User: The target is an esterase from Pseudomonadota.

Target sequence: MLIYIHGFNSSSQSGKARELQAWLAERGRAGDCLCPDLPHRPAAAIALLENLIAQSPTPAKLVGSSLGGFYATYLAERHGLKAVQINPCVRCDEKLAAEVGKMQKNWHSGEAYTFTAQHLAELAALKVPAISRPERYLLLVETGDEVLDYREAVAYFAGARQVVLEGGDHGFSRFAEYIPTILEF

Starting minibinder: MTAEEIQRAIDETFAAILEVGRVADGLRKILPVVTAKVLQLEREGKDPELLEEFREIRREIMKMIRADDKIERGLQREVYKLKRELDALQ

Co-folded model of the target and the binder:
């Protein structure tokens, strides 16, 4: 069972989630992936994901994008799971500090909320300073990521399998090409 | 640009993102119907020309979804850029 974990202000409507679901449905495997809509509060998002992990009849494999990668690292370390990391944010607790007090809007629903010090504190509580088992991780990054510095992820996931692609963007434009790799990991 | 002008551009760009999302929703509703037809024709094994025709339709729908996603990402990048410009004025 795959659990797709979307990024900051995204949803289950992300292009990557849609592409993965379509690829699996085309092959009669629509039931092999969960793509939940996460609450914007980090603690609530983790609680939702913990429930999905607990209900999985086999060990889940996590697929996290951006902020979803930060969540995936926490959950993978906590539950001994494999995690695929797509343009991940490895220090979101620091990167999102500048957002405190600022209004956010969900890209897909338009739902608005204020990012607060409580949101940041909840992210800080999820921080994993270093991964324990690099073999559980597959890193997929594009060097053209205009939001995050890919070198931070490359350093953080040292020892993991890494696919570092020249060019591209934060959305990880070549995602569809790597669906077979994600599934075989 | 003034802060007010930048904020207006952010709001307009975000409205465009929501419109792109509505188009994608429509395409996603069509895709399962076409996929089901392809699977039916594969099981029957009786009409290879019609099967290939529906496979082509499925490919074109997927191409439209990918194009829509690319537009959405471009508009999101514009919002990020505008937010940075707004922050620089303040």

All structures and binding effects here are computed rather than measured, so they may be mistaken.

The first trial changes binder leucine 18 to asparagine and aspartate 25 to glutamine. Leu18 grazes the target's Trp107 to Gly110 stretch, and Asp25 its Gln13. What does this do to binding?

Expert: Predicted binding becomes far weaker. Asn18 still brushes target Trp107 and His108, while Gln25 has no lasting contact. Such light contacts don't explain the drop.

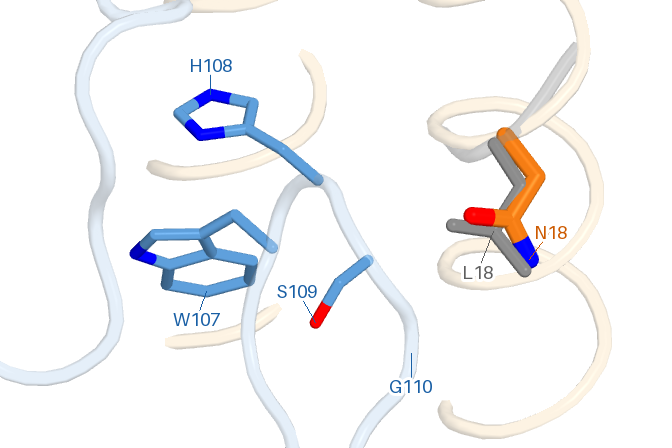
Leucine 18 to asparagine beside target Trp107 to Gly110, with the old side chain gray, the new orange and target residues blue. These views use one predicted model apiece and draw its polar contacts as dashes; the text goes by what most predictions agree on, which may be fewer bonds.

User: Binder Phe14 rests on target Lys105, Asn106 and Trp107, while Arg77 touches target Glu146 and pairs with Asp169. Phenylalanine 14 to asparagine with arginine 77 to histidine: tighter, looser or the same?

Expert: Far looser, by prediction, with no reliable placement of the binder. Losing the aromatic packing, the salt bridge or both could be responsible.

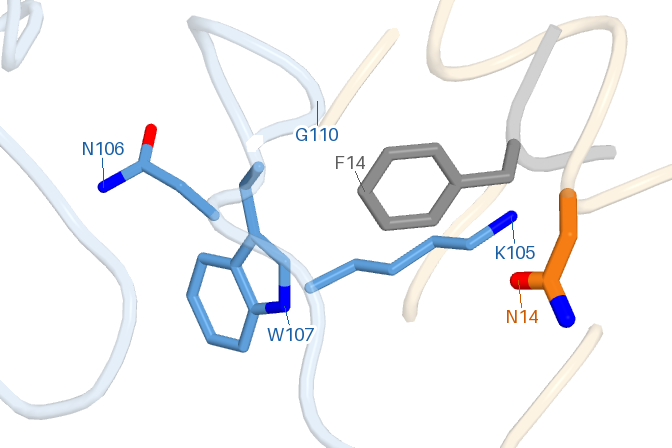
Phenylalanine 14 to asparagine, with target Lys105, Asn106 and Trp107.

User: How would phenylalanine 14 to tryptophan alone fare against that same patch?

Expert: Likely far worse than the starting design. Again no dependable bound structure emerges. The larger ring may not fit, suggesting that being aromatic is not enough.

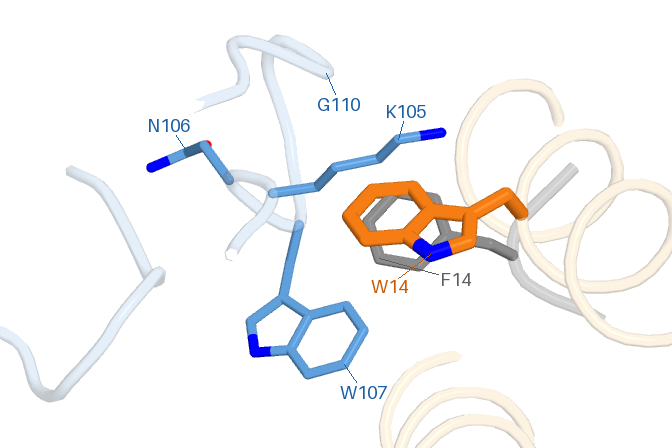
Phenylalanine 14 to tryptophan, with target Lys105, Asn106 and Trp107.

User: Binder Arg28 hydrogen-bonds to target Gln13 and lies against Arg18, while Thr35 skims target Ala25 and Glu26. What follows from arginine 28 to tyrosine and threonine 35 to asparagine?

Expert: Predicted binding strengthens, so this becomes the template for further edits. Tyr28 lies on target Arg18, plausibly keeping the packing without repulsion between positive charges. Asn35 only brushes target Glu26, and binder Arg73 gains contact with target Ser173. This trial cannot apportion the credit.

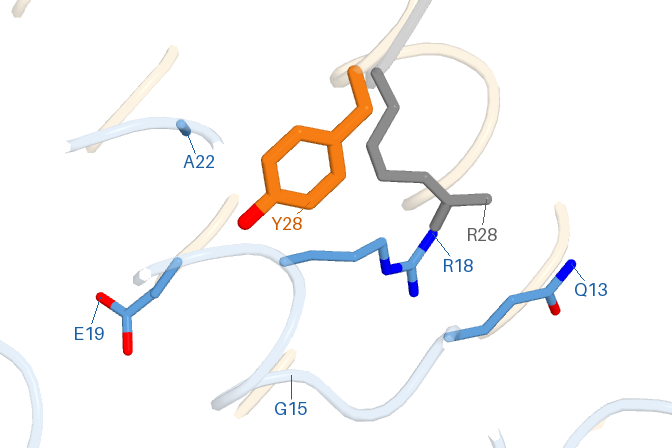
Arginine 28 to tyrosine, with target Gln13, Arg18 and Glu19.

User: In the binder's second helix, Tyr80 leans on target Trp107 and Val147. What is the verdict on tyrosine 80 to arginine?

Expert: Tighter, as modelled, and the edit joins the template. Arg80 gives up Trp107, keeps Val147 and forms a salt bridge with target Glu146. Its long chain and charged tip probably suit these neighboring nonpolar and acidic residues.

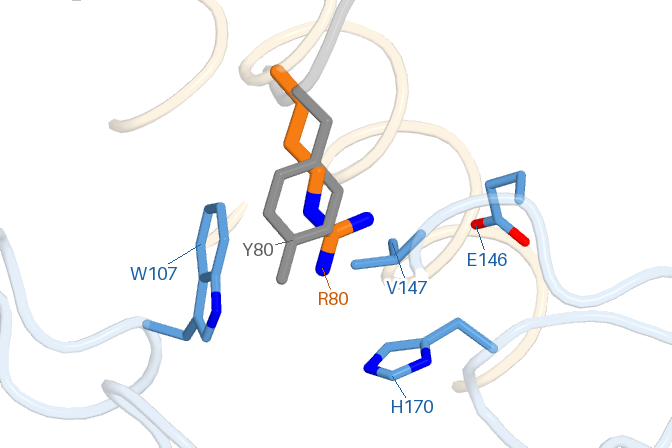
Tyrosine 80 to arginine, with target Trp107, Glu146 and Val147.

User: Binder Arg66 forms a salt bridge with target Glu19, and Asp69 now just reaches target Gly15. How would arginine 66 to isoleucine with aspartate 69 to tyrosine fare?

Expert: Likely far worse than the template. Ile66 touches Glu19 without pairing charges. Tyr69 lies against target Gly15 and Lys16, hydrogen-bonding to Lys16 and the Gly171 backbone. Binder Ala24 and Tyr28 also gain contacts, so the loss has no obvious explanation, though the bulky tyrosine may shift the binder unfavorably.

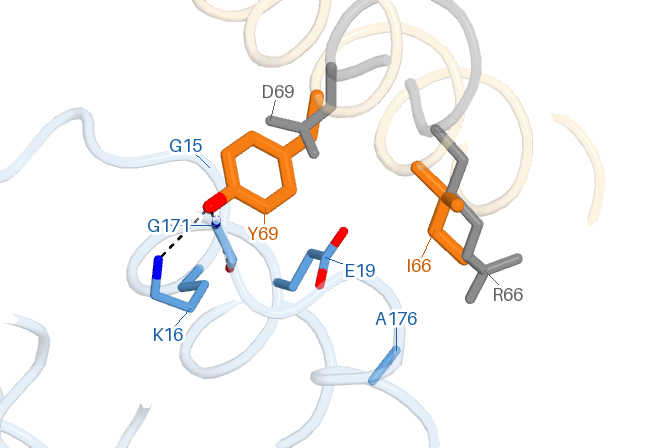
Aspartate 69 to tyrosine and arginine 66 to isoleucine, with target Gly15, Lys16, Glu19 and Gly171.

User: In the template, Asp25 pairs with target Arg18, and Arg80 engages target Glu146 and Val147. What consequence do aspartate 25 to threonine and arginine 80 to lysine have?

Expert: Binding is predicted to weaken. Thr25 hydrogen-bonds to Arg18, and Lys80 moves to target Trp107. Both salt bridges vanish, as does the one from binder Arg66 to target Glu19. Poorer charge pairing overall is a likely cause.

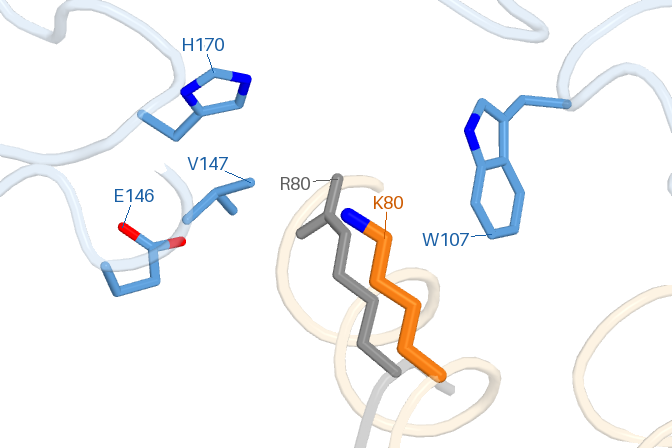
Arginine 80 to lysine, with target Trp107, Glu146 and Val147.

User: Binder Asn35 grazes target Ala25 and Glu26, and Arg66 pairs with target Glu19. Asparagine 35 to aspartate with arginine 66 to alanine: tighter, looser or the same?

Expert: About the same in the prediction, so the template stays. Neither new residue holds a target contact, suggesting that the Glu19 salt bridge is dispensable.

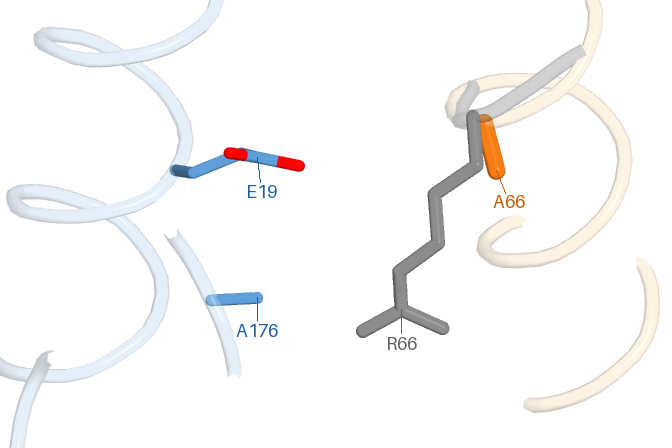
Arginine 66 to alanine, with target Glu19 and Ala176.

User: Binder Ile17 sits against target Trp107. How would isoleucine 17 to valine compare?

Expert: Likely on par with the template, which keeps isoleucine. Val17 still reaches Trp107, so the shorter branch seems sufficient. Binder Leu18 gains packing against target Gly110, while binder Glu72 loses its hydrogen bond to target His108.

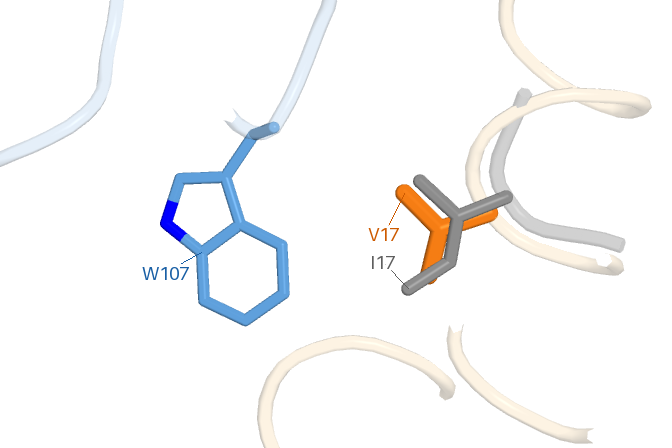
Isoleucine 17 to valine, with target Trp107.

User: Binder Phe14 rests on target Lys105 and Trp107, and Ala24 skims target Arg18. What do phenylalanine 14 to tyrosine and alanine 24 to glutamine do?

Expert: Computed binding becomes much weaker. Tyr14 keeps both partners, and Gln24 brushes target Gln13, Gly15 and Arg18. Binder Arg58, Arg66 and Arg73 lose contacts with target Glu26, Glu19 and Asp169, respectively. Either enlarged side chain might nudge the second helix out of position.

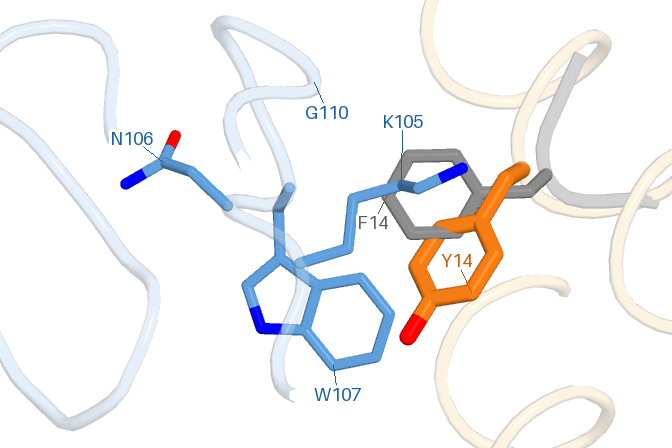
Phenylalanine 14 to tyrosine, with target Lys105, Asn106 and Trp107.

User: Binder Gln76 also lies against target Trp107. What is the verdict on glutamine 76 to leucine?

Expert: Far looser, as predicted, and the binder cannot be placed with confidence. Leucine is more hydrophobic, but this spot may need glutamine's shape or polar tip.

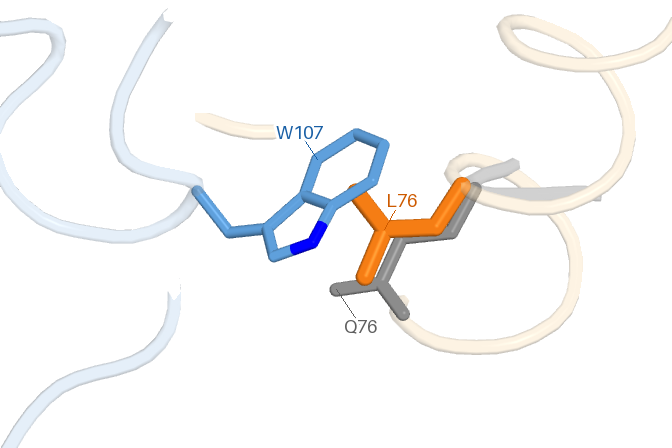
Glutamine 76 to leucine, overlaid on the template's pose, with target Trp107.

User: Binder Lys29 has no stable target contact, and Leu31 just reaches target Ala22. How would lysine 29 to alanine with leucine 31 to histidine fare?

Expert: Likely better, and both enter the template. Ala29 holds no contact, but His31 nestles against target Ala22 and Glu26, hydrogen-bonding to the latter. Binder Tyr28 and Asn35 gain hydrogen bonds to the target backbone at Glu19 and Ala25, and binder Met62 meets Ala22. A polar ring plausibly suits this partly acidic helix, though neither edit is isolated.

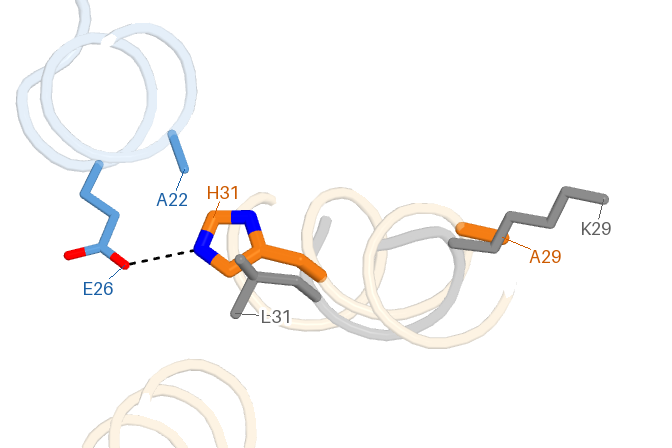
Leucine 31 to histidine and lysine 29 to alanine, with target Ala22 and Glu26.

User: In this template, Ile17 still touches target Trp107. What effect does isoleucine 17 to valine have here?

Expert: Essentially none on predicted binding, and isoleucine stays. Valine again keeps the Trp107 contact, apparently without needing the extra carbon.

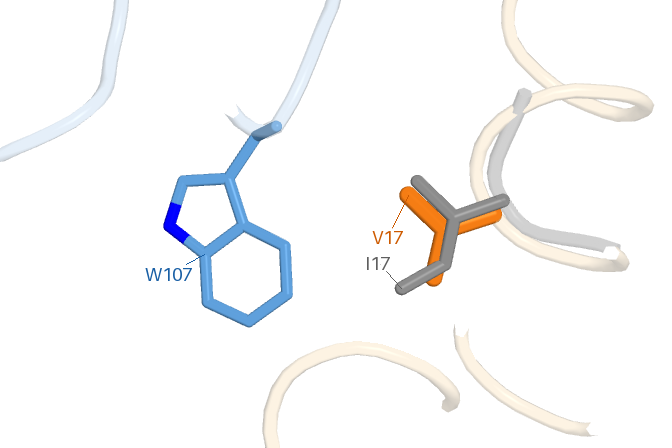
Isoleucine 17 to valine, beside target Trp107.

User: Binder Leu18 skims target Trp107 to Gly110, while Asn35 bonds to the target's Ala25 backbone and touches Glu26. Leucine 18 to tyrosine with asparagine 35 to arginine: tighter, looser or the same?

Expert: Looser, as modelled. Tyr18 only grazes target His108, and Arg35 lies on Glu26, bonding to its backbone. Binder Tyr28, His31 and Arg58 each lose a contact along that target helix, so the larger side chains may disturb the fit.

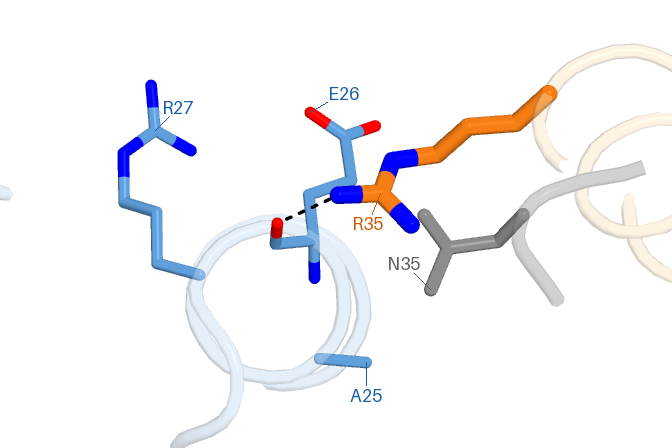
Asparagine 35 to arginine, with target Ala25, Glu26 and Arg27.

User: Binder Tyr28 rests on target Arg18 and bonds to the Glu19 backbone. How would reverting tyrosine 28 to arginine fare?

Expert: Likely worse than the template. Arg28 still touches Arg18 but brings like charges together, and binder Asp25 loses its salt bridge to Arg18. This single edit supports tyrosine's own contribution, probably through avoiding repulsion.

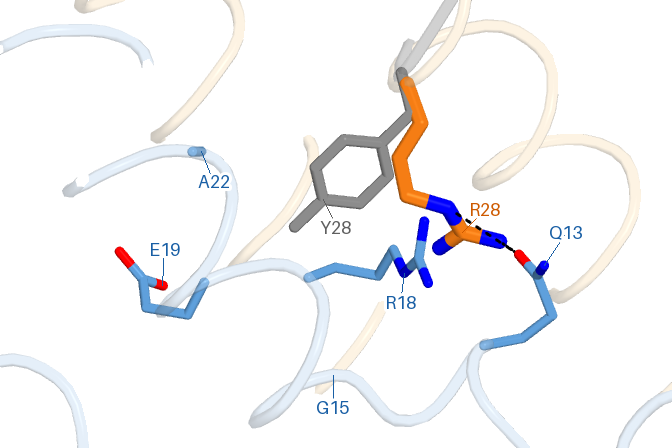
Tyrosine 28 to arginine, with target Gln13, Arg18 and Glu19.

User: Binder Ala9 makes no lasting target contact. What does alanine 9 to glutamine do?

Expert: Predicted binding is about unchanged, and the template stays. Gln9 makes no lasting contact either, presumably because it lies outside the interface.

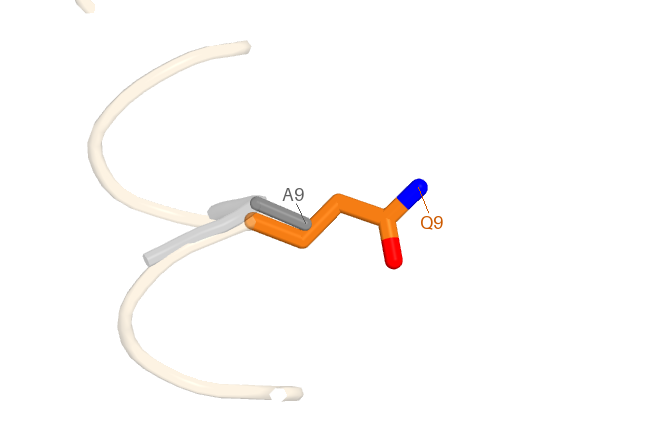
Alanine 9 to glutamine, with no target residue near enough to draw.

User: Which design is best overall, and what does this target want?

Expert: The best carries arginine 28 to tyrosine, lysine 29 to alanine, leucine 31 to histidine, threonine 35 to asparagine and tyrosine 80 to arginine. It is predicted to bind far better than the start, with a confidently modelled interface.

Final sequence: MTAEEIQRAIDETFAAILEVGRVADGLYAIHPVVNAKVLQLEREGKDPELLEEFREIRREIMKMIRADDKIERGLQREVRKLKRELDALQ

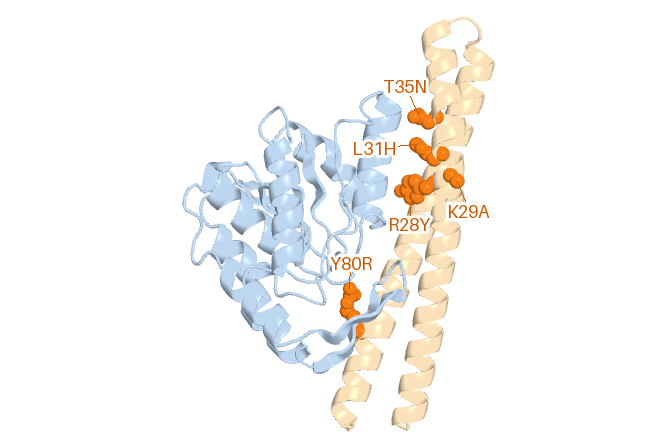
The final complex, with the target pale blue, the binder pale orange and changed side chains as orange spheres.

The predictions favor surrounding target Trp107 with binder Phe14, Gln76, Val79 and either isoleucine or valine at 17. Along the target helix from Arg18 to Glu26, they favor an uncharged aromatic at binder position 28, accompanied in the best design by acidic Asp25 and hydrogen-bonding His31 and Asn35. Near target Glu146 and Asp169, they favor arginine at binder position 80, alongside the existing Arg73 and Arg77. Binder positions 9 and 66 appear more tolerant.

They disfavor arginine facing target Arg18, tryptophan at binder position 14 and leucine at 76. Other replacements of Phe14, and those of Leu18 and Asp25, also warrant caution, although that evidence comes only from paired edits.